Reshaping a minibinder against a tautomerase family protein

The target is a tautomerase family protein from Oscillospiraceae.

Target sequence: MPIITVSYEKGQFTGDGQALLHGVREALTAAFSLPPDDVFTLLRVYEPEYVRFPKGQETSILVEVSCFSGRSAEQKERFFQLAARAVTDVGGDAEHMLAVVHDITMENWGVWGGQSAKKAFAPK

Starting binder: NPNRDDDPEYIRRALAEIRRMARALSQDPNPSDAAREAFELAMFDFGWHLRQRGAESPEINAELARLERQASQ

Predicted complex (target, then binder):
């Protein structure tokens, strides 16, 4: 159950933010072999006064993924490549996409009324 | 909407992969940490899908318990 957050500055990326979010979700689910509806997606569009990207990279798109640990480097590399393509496909600047995958171990996930995912999925 | 959102092709594919991993772990006298972690991830993704989509069953739960035992040496 990965969580995708896509962030950019309003006015710098001027394409369709929902199309971008959809394309990044498709990139992740293809790379990680997951159903698209098993993924949480969040779009964060910052007003200029609330964000500062590195100088010369104001068109940046930040893609963050939080997911269970255990995916291979090859799977993550495939995601980065497909996400960059998704950015380009909607008129974004893939050269200034930064994608980060946070591997989070099972005990750090709270599910279903506050259960540890590690305990909730323990063998019967 | 979680009803009707289960994915039968994903369920078949995921379960086949979990079976493959469990067999590989049972046949390896010294499995790598990476191999164990990959198995745990597959079990978690599958279990989450089943519960979120209302697709849990006693039959699937028994199969998953068997595969967990098989993967443990």
């Amino acid at each position: 159950m990965p969580i995708i957050t896509v962030s950019y500055e309003k006015g710098q990326f001027t394409g369709d933010g929902q199309a971008l979010l959809h394309g990044v979700r498709e990139a992740l689910t293809a790379a990680f072999s997951l159903p698209p509806d098993d993924v949480f997606t969040l779009l964060r569009v910052y007003e200029p006064e609330y964000v500062r990207f590195p100088k010369g990279q104001e068109t940046s798109i930040l893609v963050e993924v939080s997911c269970f640990s255990g995916r291979s480097a090859e799977q993550k590399e495939r995601f980065f490549q497909l996400a960059a393509r998704a950015v380009t496909d909607v008129g974004g600047d893939a050269e200034h996409m930064l994608a980060v995958v946070h591997d989070i171990t099972m005990e750090n996930w709270g599910v279903w009324g506050g259960q540890s995912a590690k305990k909730a999925f323990a063998p019967k | 909407n979680p009803n009707r959102d289960d994915d039968p092709e994903y369920i078949r594919r995921a379960l086949a992969e979990i079976r493959r991993m469990a067999r590989a772990l049972s046949q390896d006298p010294n499995p790598s940490d990476a191999a164990r972690e990959a198995f745990e991830l597959a079990m978690f993704d599958f279990g989450w899908h089943l519960r979120q989509r209302g697709a849990e069953s006693p039959e699937i739960n028994a199969e998953l318990a068997r595969l967990e035992r098989q993967a443990s040496q």

All structures and binding outcomes here are computed predictions, not measurements.

How would a binder carrying Asp7Asn + Leu41Ala fare against the starting design? Likely better, and it becomes the incumbent. On the binder's second helix, Leu41 lies against target Phe68, Gly70 and Arg71, whereas alanine touches only Phe68. The smaller side chain may let the helix settle, since binder Glu37 gains a hydrogen bond to target Ser69. The loop change at 7 drops a glancing contact with target Pro35 and could also contribute.

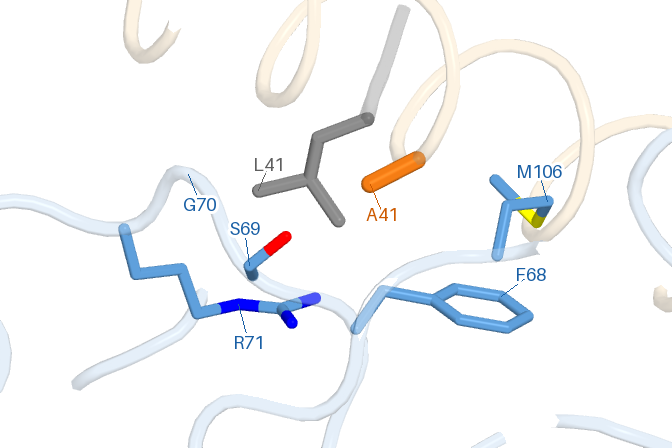
Leu41Ala beside target Phe68, Gly70 and Arg71, with the old side chain gray, the new one orange and target residues blue. Each close-up shows one of several predicted models, with close polar atoms joined by dashes; some don't hold up in repeat predictions, and the text doesn't count them.

Should we expect His49Arg + Arg51Met to boost binding? No, expect a steep decline. In the incumbent, His49 hydrogen-bonds to target Asp38 and Arg51 rests against target Trp112. The variant cannot be placed reliably on the target, so there are no new contacts to explain the drop.

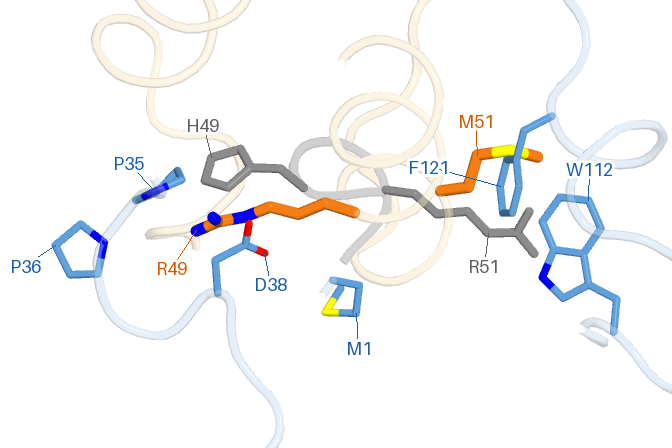
His49Arg + Arg51Met with target Pro35, Asp38 and Trp112.

Would Ala34Gln + Glu68Leu hurt the binder's grip? No, the predicted grip improves, and both changes stay. Ala34 only grazes target Gly70, while glutamine reaches far enough to hydrogen-bond to its backbone. On the third helix, Leu68 makes a nonpolar contact with target Phe121, which glutamate hardly touches. Either could explain the gain.

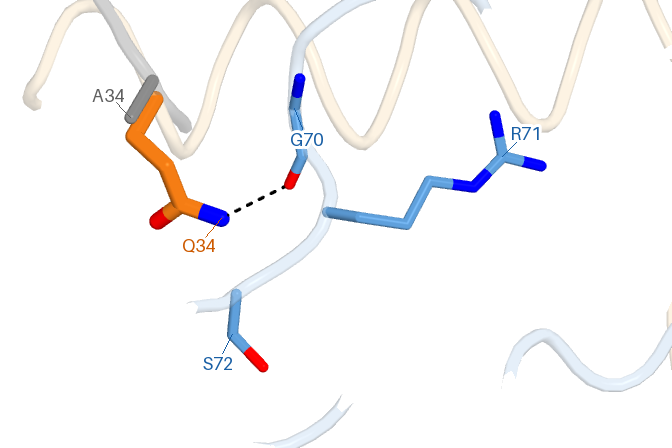
Ala34Gln beside target Gly70, Arg71 and Ser72.

How would Asp45Glu + His49Trp compare with the incumbent? Likely worse. Glu45 keeps the salt bridge to target Arg71 but loses aspartate's hydrogen bond to the backbone of target Met1. Trp49 trades the hydrogen bond with target Asp38 for one to the target's Pro36 backbone. This trial cannot separate their effects.

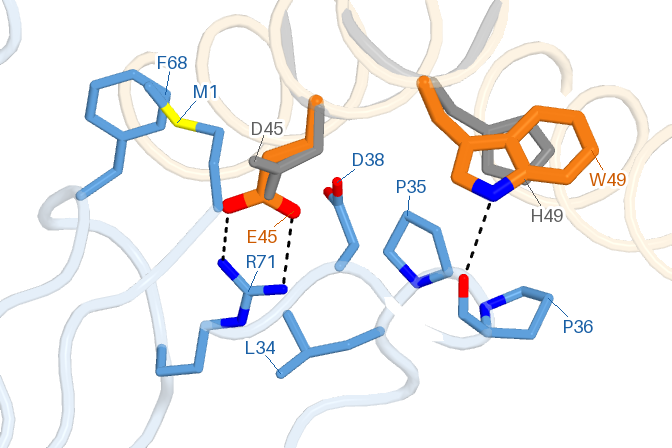
Asp45Glu + His49Trp near target Met1, Pro36, Asp38 and Arg71.

Is Ala38Leu + Ala41Val likely to strengthen binding? No, expect a large decline. Leu38 still meets target Gly70 and Val41 adds target Met106, but binder Gln34, Met43 and Asp45 lose contacts. Extra bulk may hold the helix away from the target's surface.

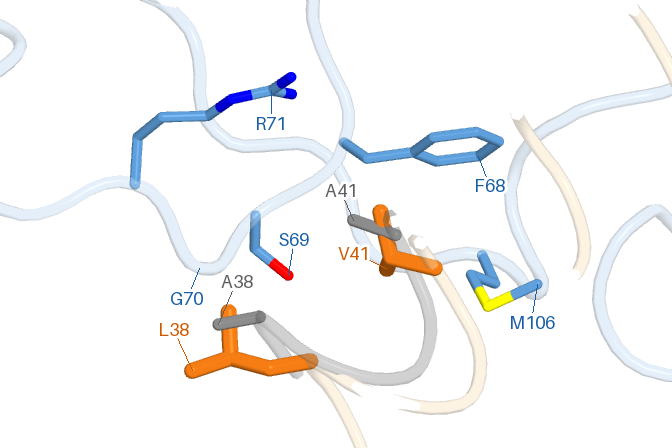
Ala38Leu + Ala41Val facing target Phe68, Gly70 and Met106.

Would Phe44Leu + Arg51Lys loosen the binder's hold? Yes, weaker binding is predicted. Binder Phe44 sits in a hydrophobic cluster of target Met1, Phe68, Met106, Val111, Trp112, Ala117 and Phe121. Of these, leucine reaches only Phe68, Met106 and Phe121. Lys51 preserves the contact with target Trp112, making the missing ring the likelier cause.

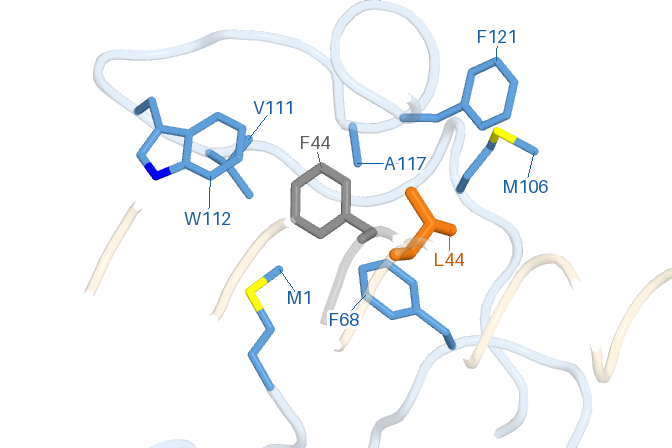
Phe44Leu among target Phe68, Met106, Trp112 and Phe121.

Were the binder to carry Glu37Lys + Ala41Glu, how would it fare? Likely far worse than the incumbent. Lys37 stays against target Ser69, and Glu41 adds hydrogen bonds to target Ser69 and Gly70. However, binder Gln34 and Ala38 lose their packing on that glycine. Crowding, or burying a charge beside target Phe68, may outweigh the new bonds.

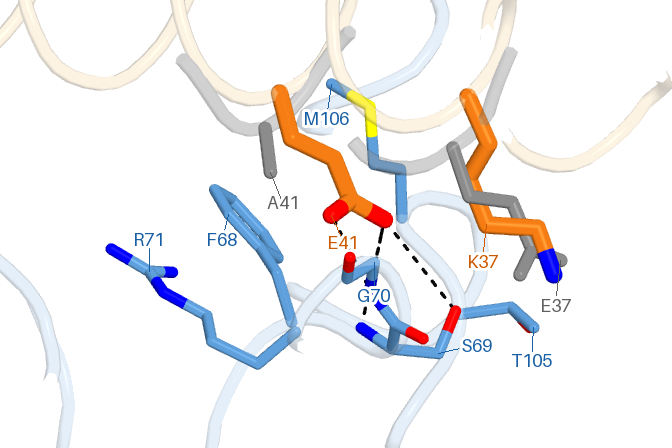
Glu37Lys + Ala41Glu near target Phe68, Ser69 and Gly70.

Should we expect a boost from Phe44Trp + Arg51Pro? No, a sharp decline is likely. Trp44 reaches most of the hydrophobic cluster, but both changed positions lose target Trp112. Tryptophan may be too large here, and proline, lacking a backbone amide hydrogen, may disrupt the second helix.

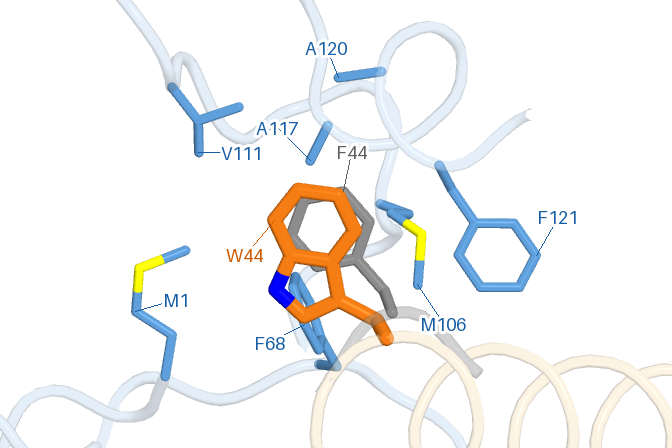
Phe44Trp among target Phe68, Met106, Ala120 and Phe121.

Would Asp45Phe + Arg51His hurt the grip? Yes, the predicted grip is much weaker. Phe45 lies against target Met1, Leu34, Pro35 and Asp38 but cannot form aspartate's salt bridge to target Arg71. His51 still touches target Trp112, which suggests that the lost charge pairing matters more.

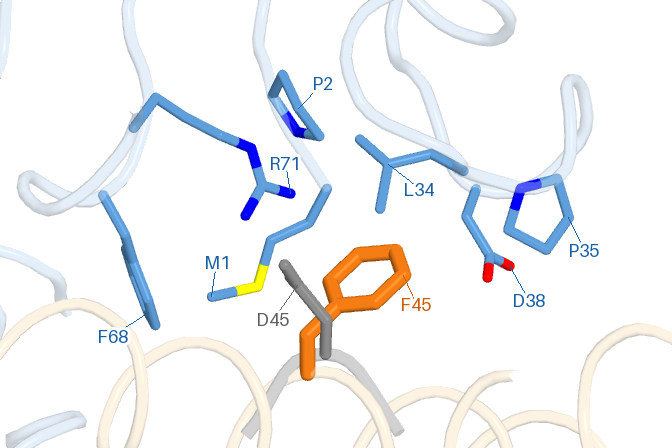
Asp45Phe beside target Met1, Leu34, Asp38 and Arg71.

How would Gln34Phe + Arg51Ser do against the incumbent? Likely worse. Phe34 spreads across target Gly70, Arg71 and Ser72, but its ring cannot replace glutamine's hydrogen bond to the backbone. The short Ser51 scarcely reaches target Trp112. Either loss could be responsible.

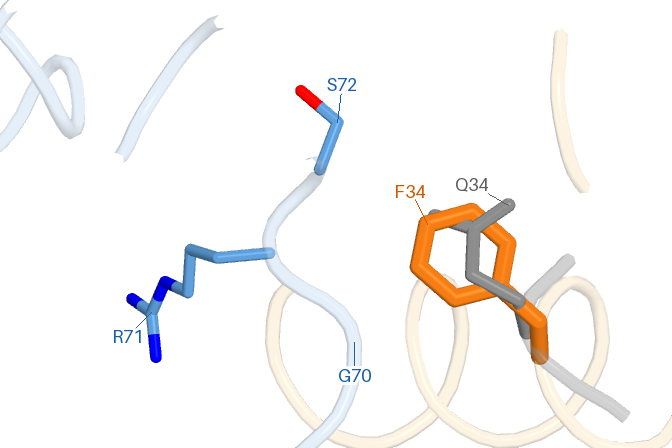
Gln34Phe alongside target Gly70, Arg71 and Ser72.

Can we expect tighter binding from Asp45Met + Trp48Val? No, expect a large drop. Met45 keeps nonpolar contacts but gives up the salt bridge to target Arg71. Binder Trp48 spans target Met1, Asp38, Phe40 and Trp112, while valine reaches only the last. Losing a charge pair and a broad ring together probably accounts for the result.

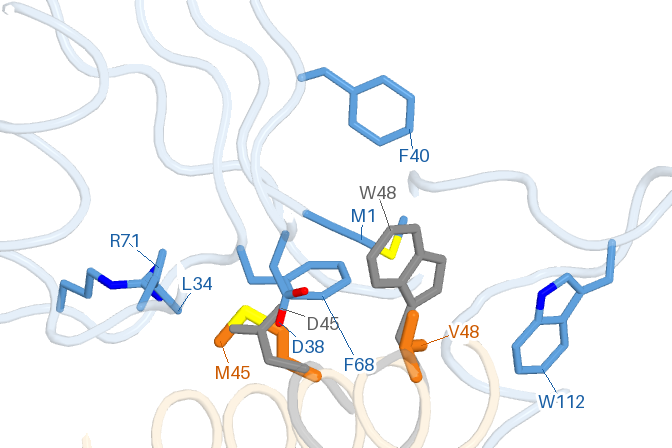
Asp45Met + Trp48Val near target Met1, Phe40, Arg71 and Trp112.

Would Phe44Asn + Ala62Ile weaken the interaction? Yes, that is the prediction. Asn44 retains only target Phe68, Met106 and Phe121, and a small polar amide seems poorly matched to this greasy site. Position 62, on the third helix, makes no lasting target contact before or after.

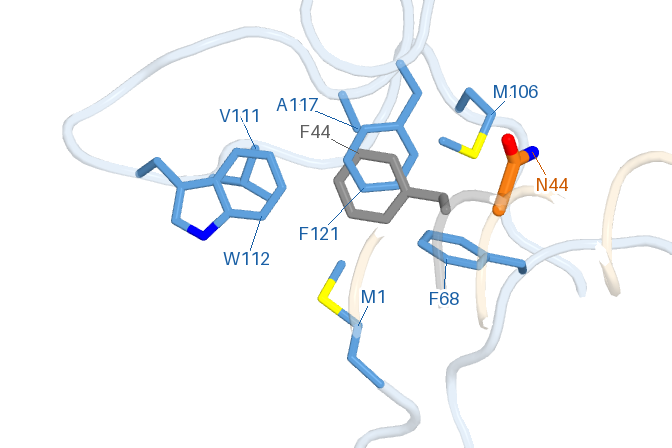
Phe44Asn among target Phe68, Met106, Val111 and Phe121.

Were the binder to carry Glu37Asp + Asp45Glu, how would it compare? Likely better, and this becomes the incumbent. The shorter Asp37 still touches target Ser69. The longer Glu45 keeps target Phe68 and the salt bridge to target Arg71, while letting go of target Met1 and Leu34. These contacts do not explain the gain. Asp45Glu also appears in the losing pair with His49Trp, so the accompanying change seems to matter.

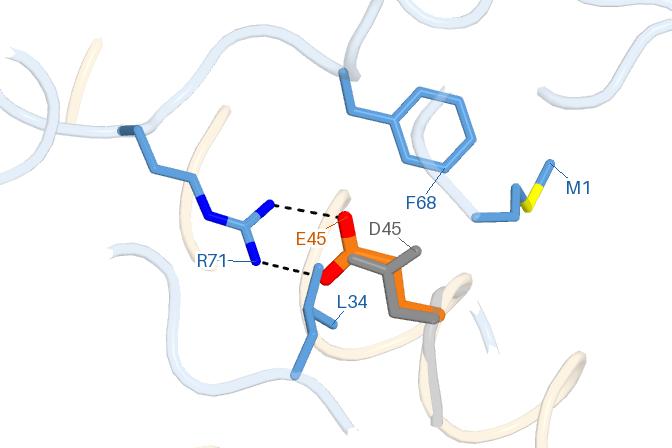
Asp45Glu beside target Met1, Leu34, Phe68 and Arg71.

Should Phe44Leu + Leu68Tyr boost binding? No, expect a decline. Leu44 again loses target Met1, Val111 and Trp112. Tyrosine at binder position 68 leaves target Phe121 for the neighboring Ala122 and Pro123. Both changes plausibly thin the packing around the hydrophobic cluster.

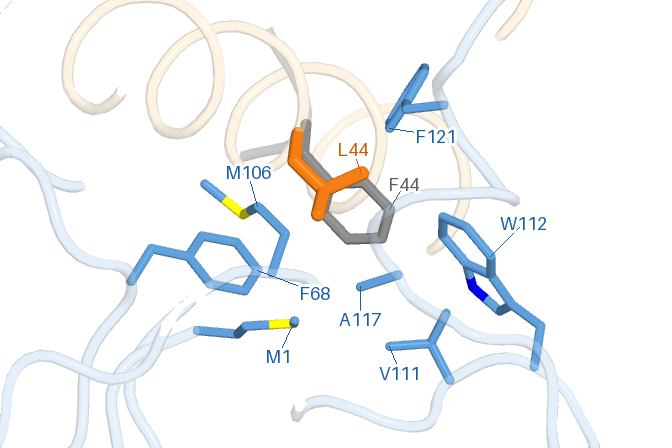
Phe44Leu with target Met1, Phe68, Val111 and Trp112.

Would Ala41Tyr + Trp48Leu hurt the binder's hold? Yes, the predicted loss is large. No reliable bound arrangement emerges, so only the old contacts offer clues. Tyrosine may not fit where alanine meets target Phe68, and leucine probably cannot cover tryptophan's footprint.

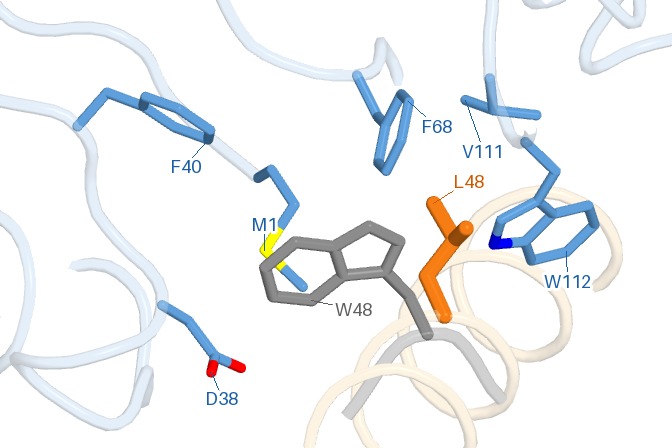
Trp48Leu with target Met1, Asp38, Phe40 and Trp112.

How would Glu45Arg + Leu64Lys fare relative to the incumbent? Likely worse. Arg45 puts a positive charge beside target Arg71, presumably turning attraction into repulsion. On the third helix, Lys64 also gives up leucine's contact with target Pro123.

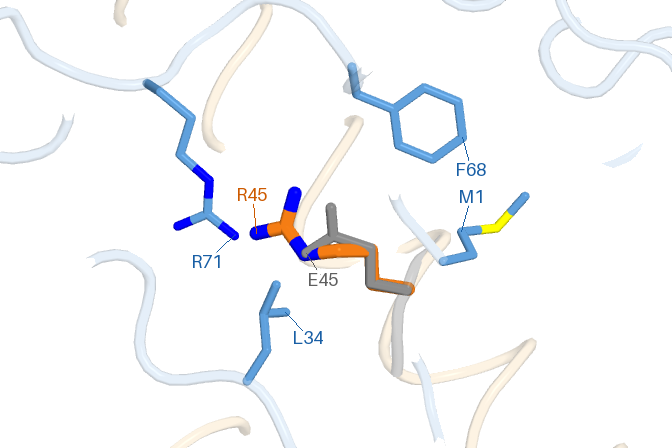
Glu45Arg beside target Phe68 and Arg71.

Is a boost likely from Ala38Asn + Trp48Glu? No, expect binding to fall. Asn38 touches target Gly70, as alanine does. Glu48 keeps target Met1 and hydrogen-bonds to target Trp112, but loses target Asp38 and Phe40. The polar link appears to be a poor substitute for broad aromatic packing.

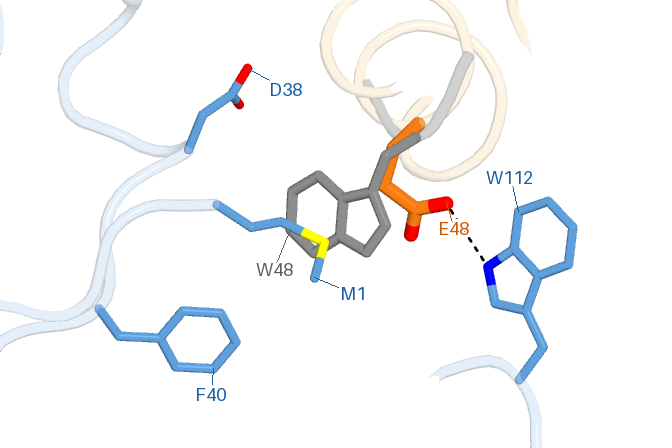
Trp48Glu near target Met1, Asp38, Phe40 and Trp112.

Would Pro2Leu + Asn61Asp loosen the grip? No, predicted binding holds steady, and the incumbent stays. Binder position 2 lies in a loop with no stable target contact either way. Asn61 merely brushes target Pro123 and Lys124, so aspartate probably loses little by missing them.

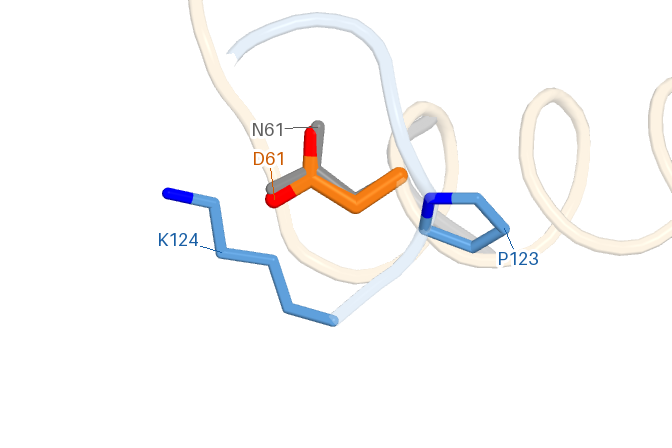
Asn61Asp near target Pro123 and Lys124.

How would a binder with Asn3Asp + Gln52Asn fare? Likely on par with the incumbent, which is retained. Neither loop position 3 nor position 52 on the second helix holds a consistent target contact before or after, which fits the neutral outcome.

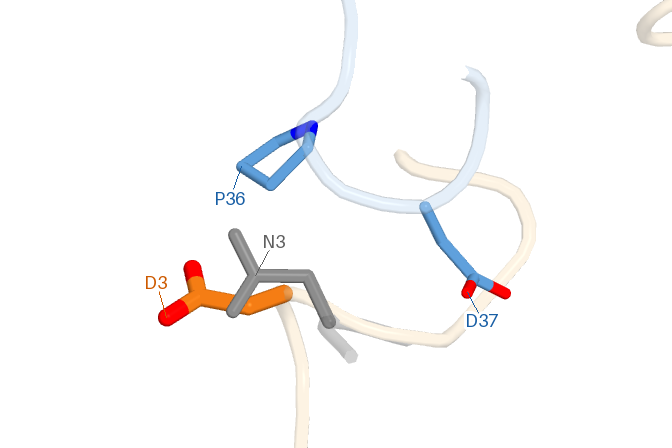
Asn3Asp near target Pro36 and Asp37.

The best design overall carries Asp7Asn + Ala34Gln + Glu37Asp + Leu41Ala + Asp45Glu + Glu68Leu and is predicted to bind far better than the start.

Final sequence: NPNRDDNPEYIRRALAEIRRMARALSQDPNPSDQARDAFEAAMFEFGWHLRQRGAESPEINAELARLLRQASQ

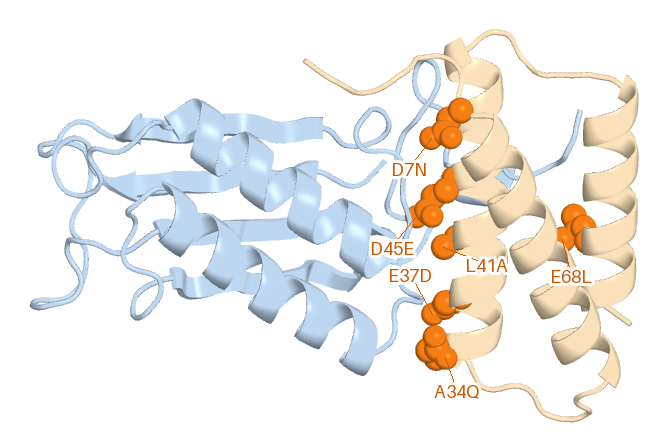
The final complex, with the target pale blue, the binder pale orange and side chains that differ from the start as orange spheres.

For this target, the predictions favor an interface carried by the binder's second helix. Phe44 fills the hydrophobic cluster around target Phe68, Met106 and Phe121, and Trp48 stretches across target Met1, Phe40 and Trp112. An acid at 45 pairs with target Arg71, while alanines at 38 and 41 appear to allow a close approach to target Gly70 and Phe68.

Around that core, the favored design has Gln34 hydrogen-bonding to the target's Gly70 backbone, Asp37 against target Ser69, His49 and Arg53 engaging target Asp38, and Arg51 resting on target Trp112. Leucines at binder positions 64 and 68 cover target Pro123 and Phe121.

Because the changes come in pairs, each position's role is an inference. Still, the predictions argue against bulk at 38 and 41, replacing the rings at 44, 48 and 49, a neutral or positive residue at 45, and proline within the binding helix.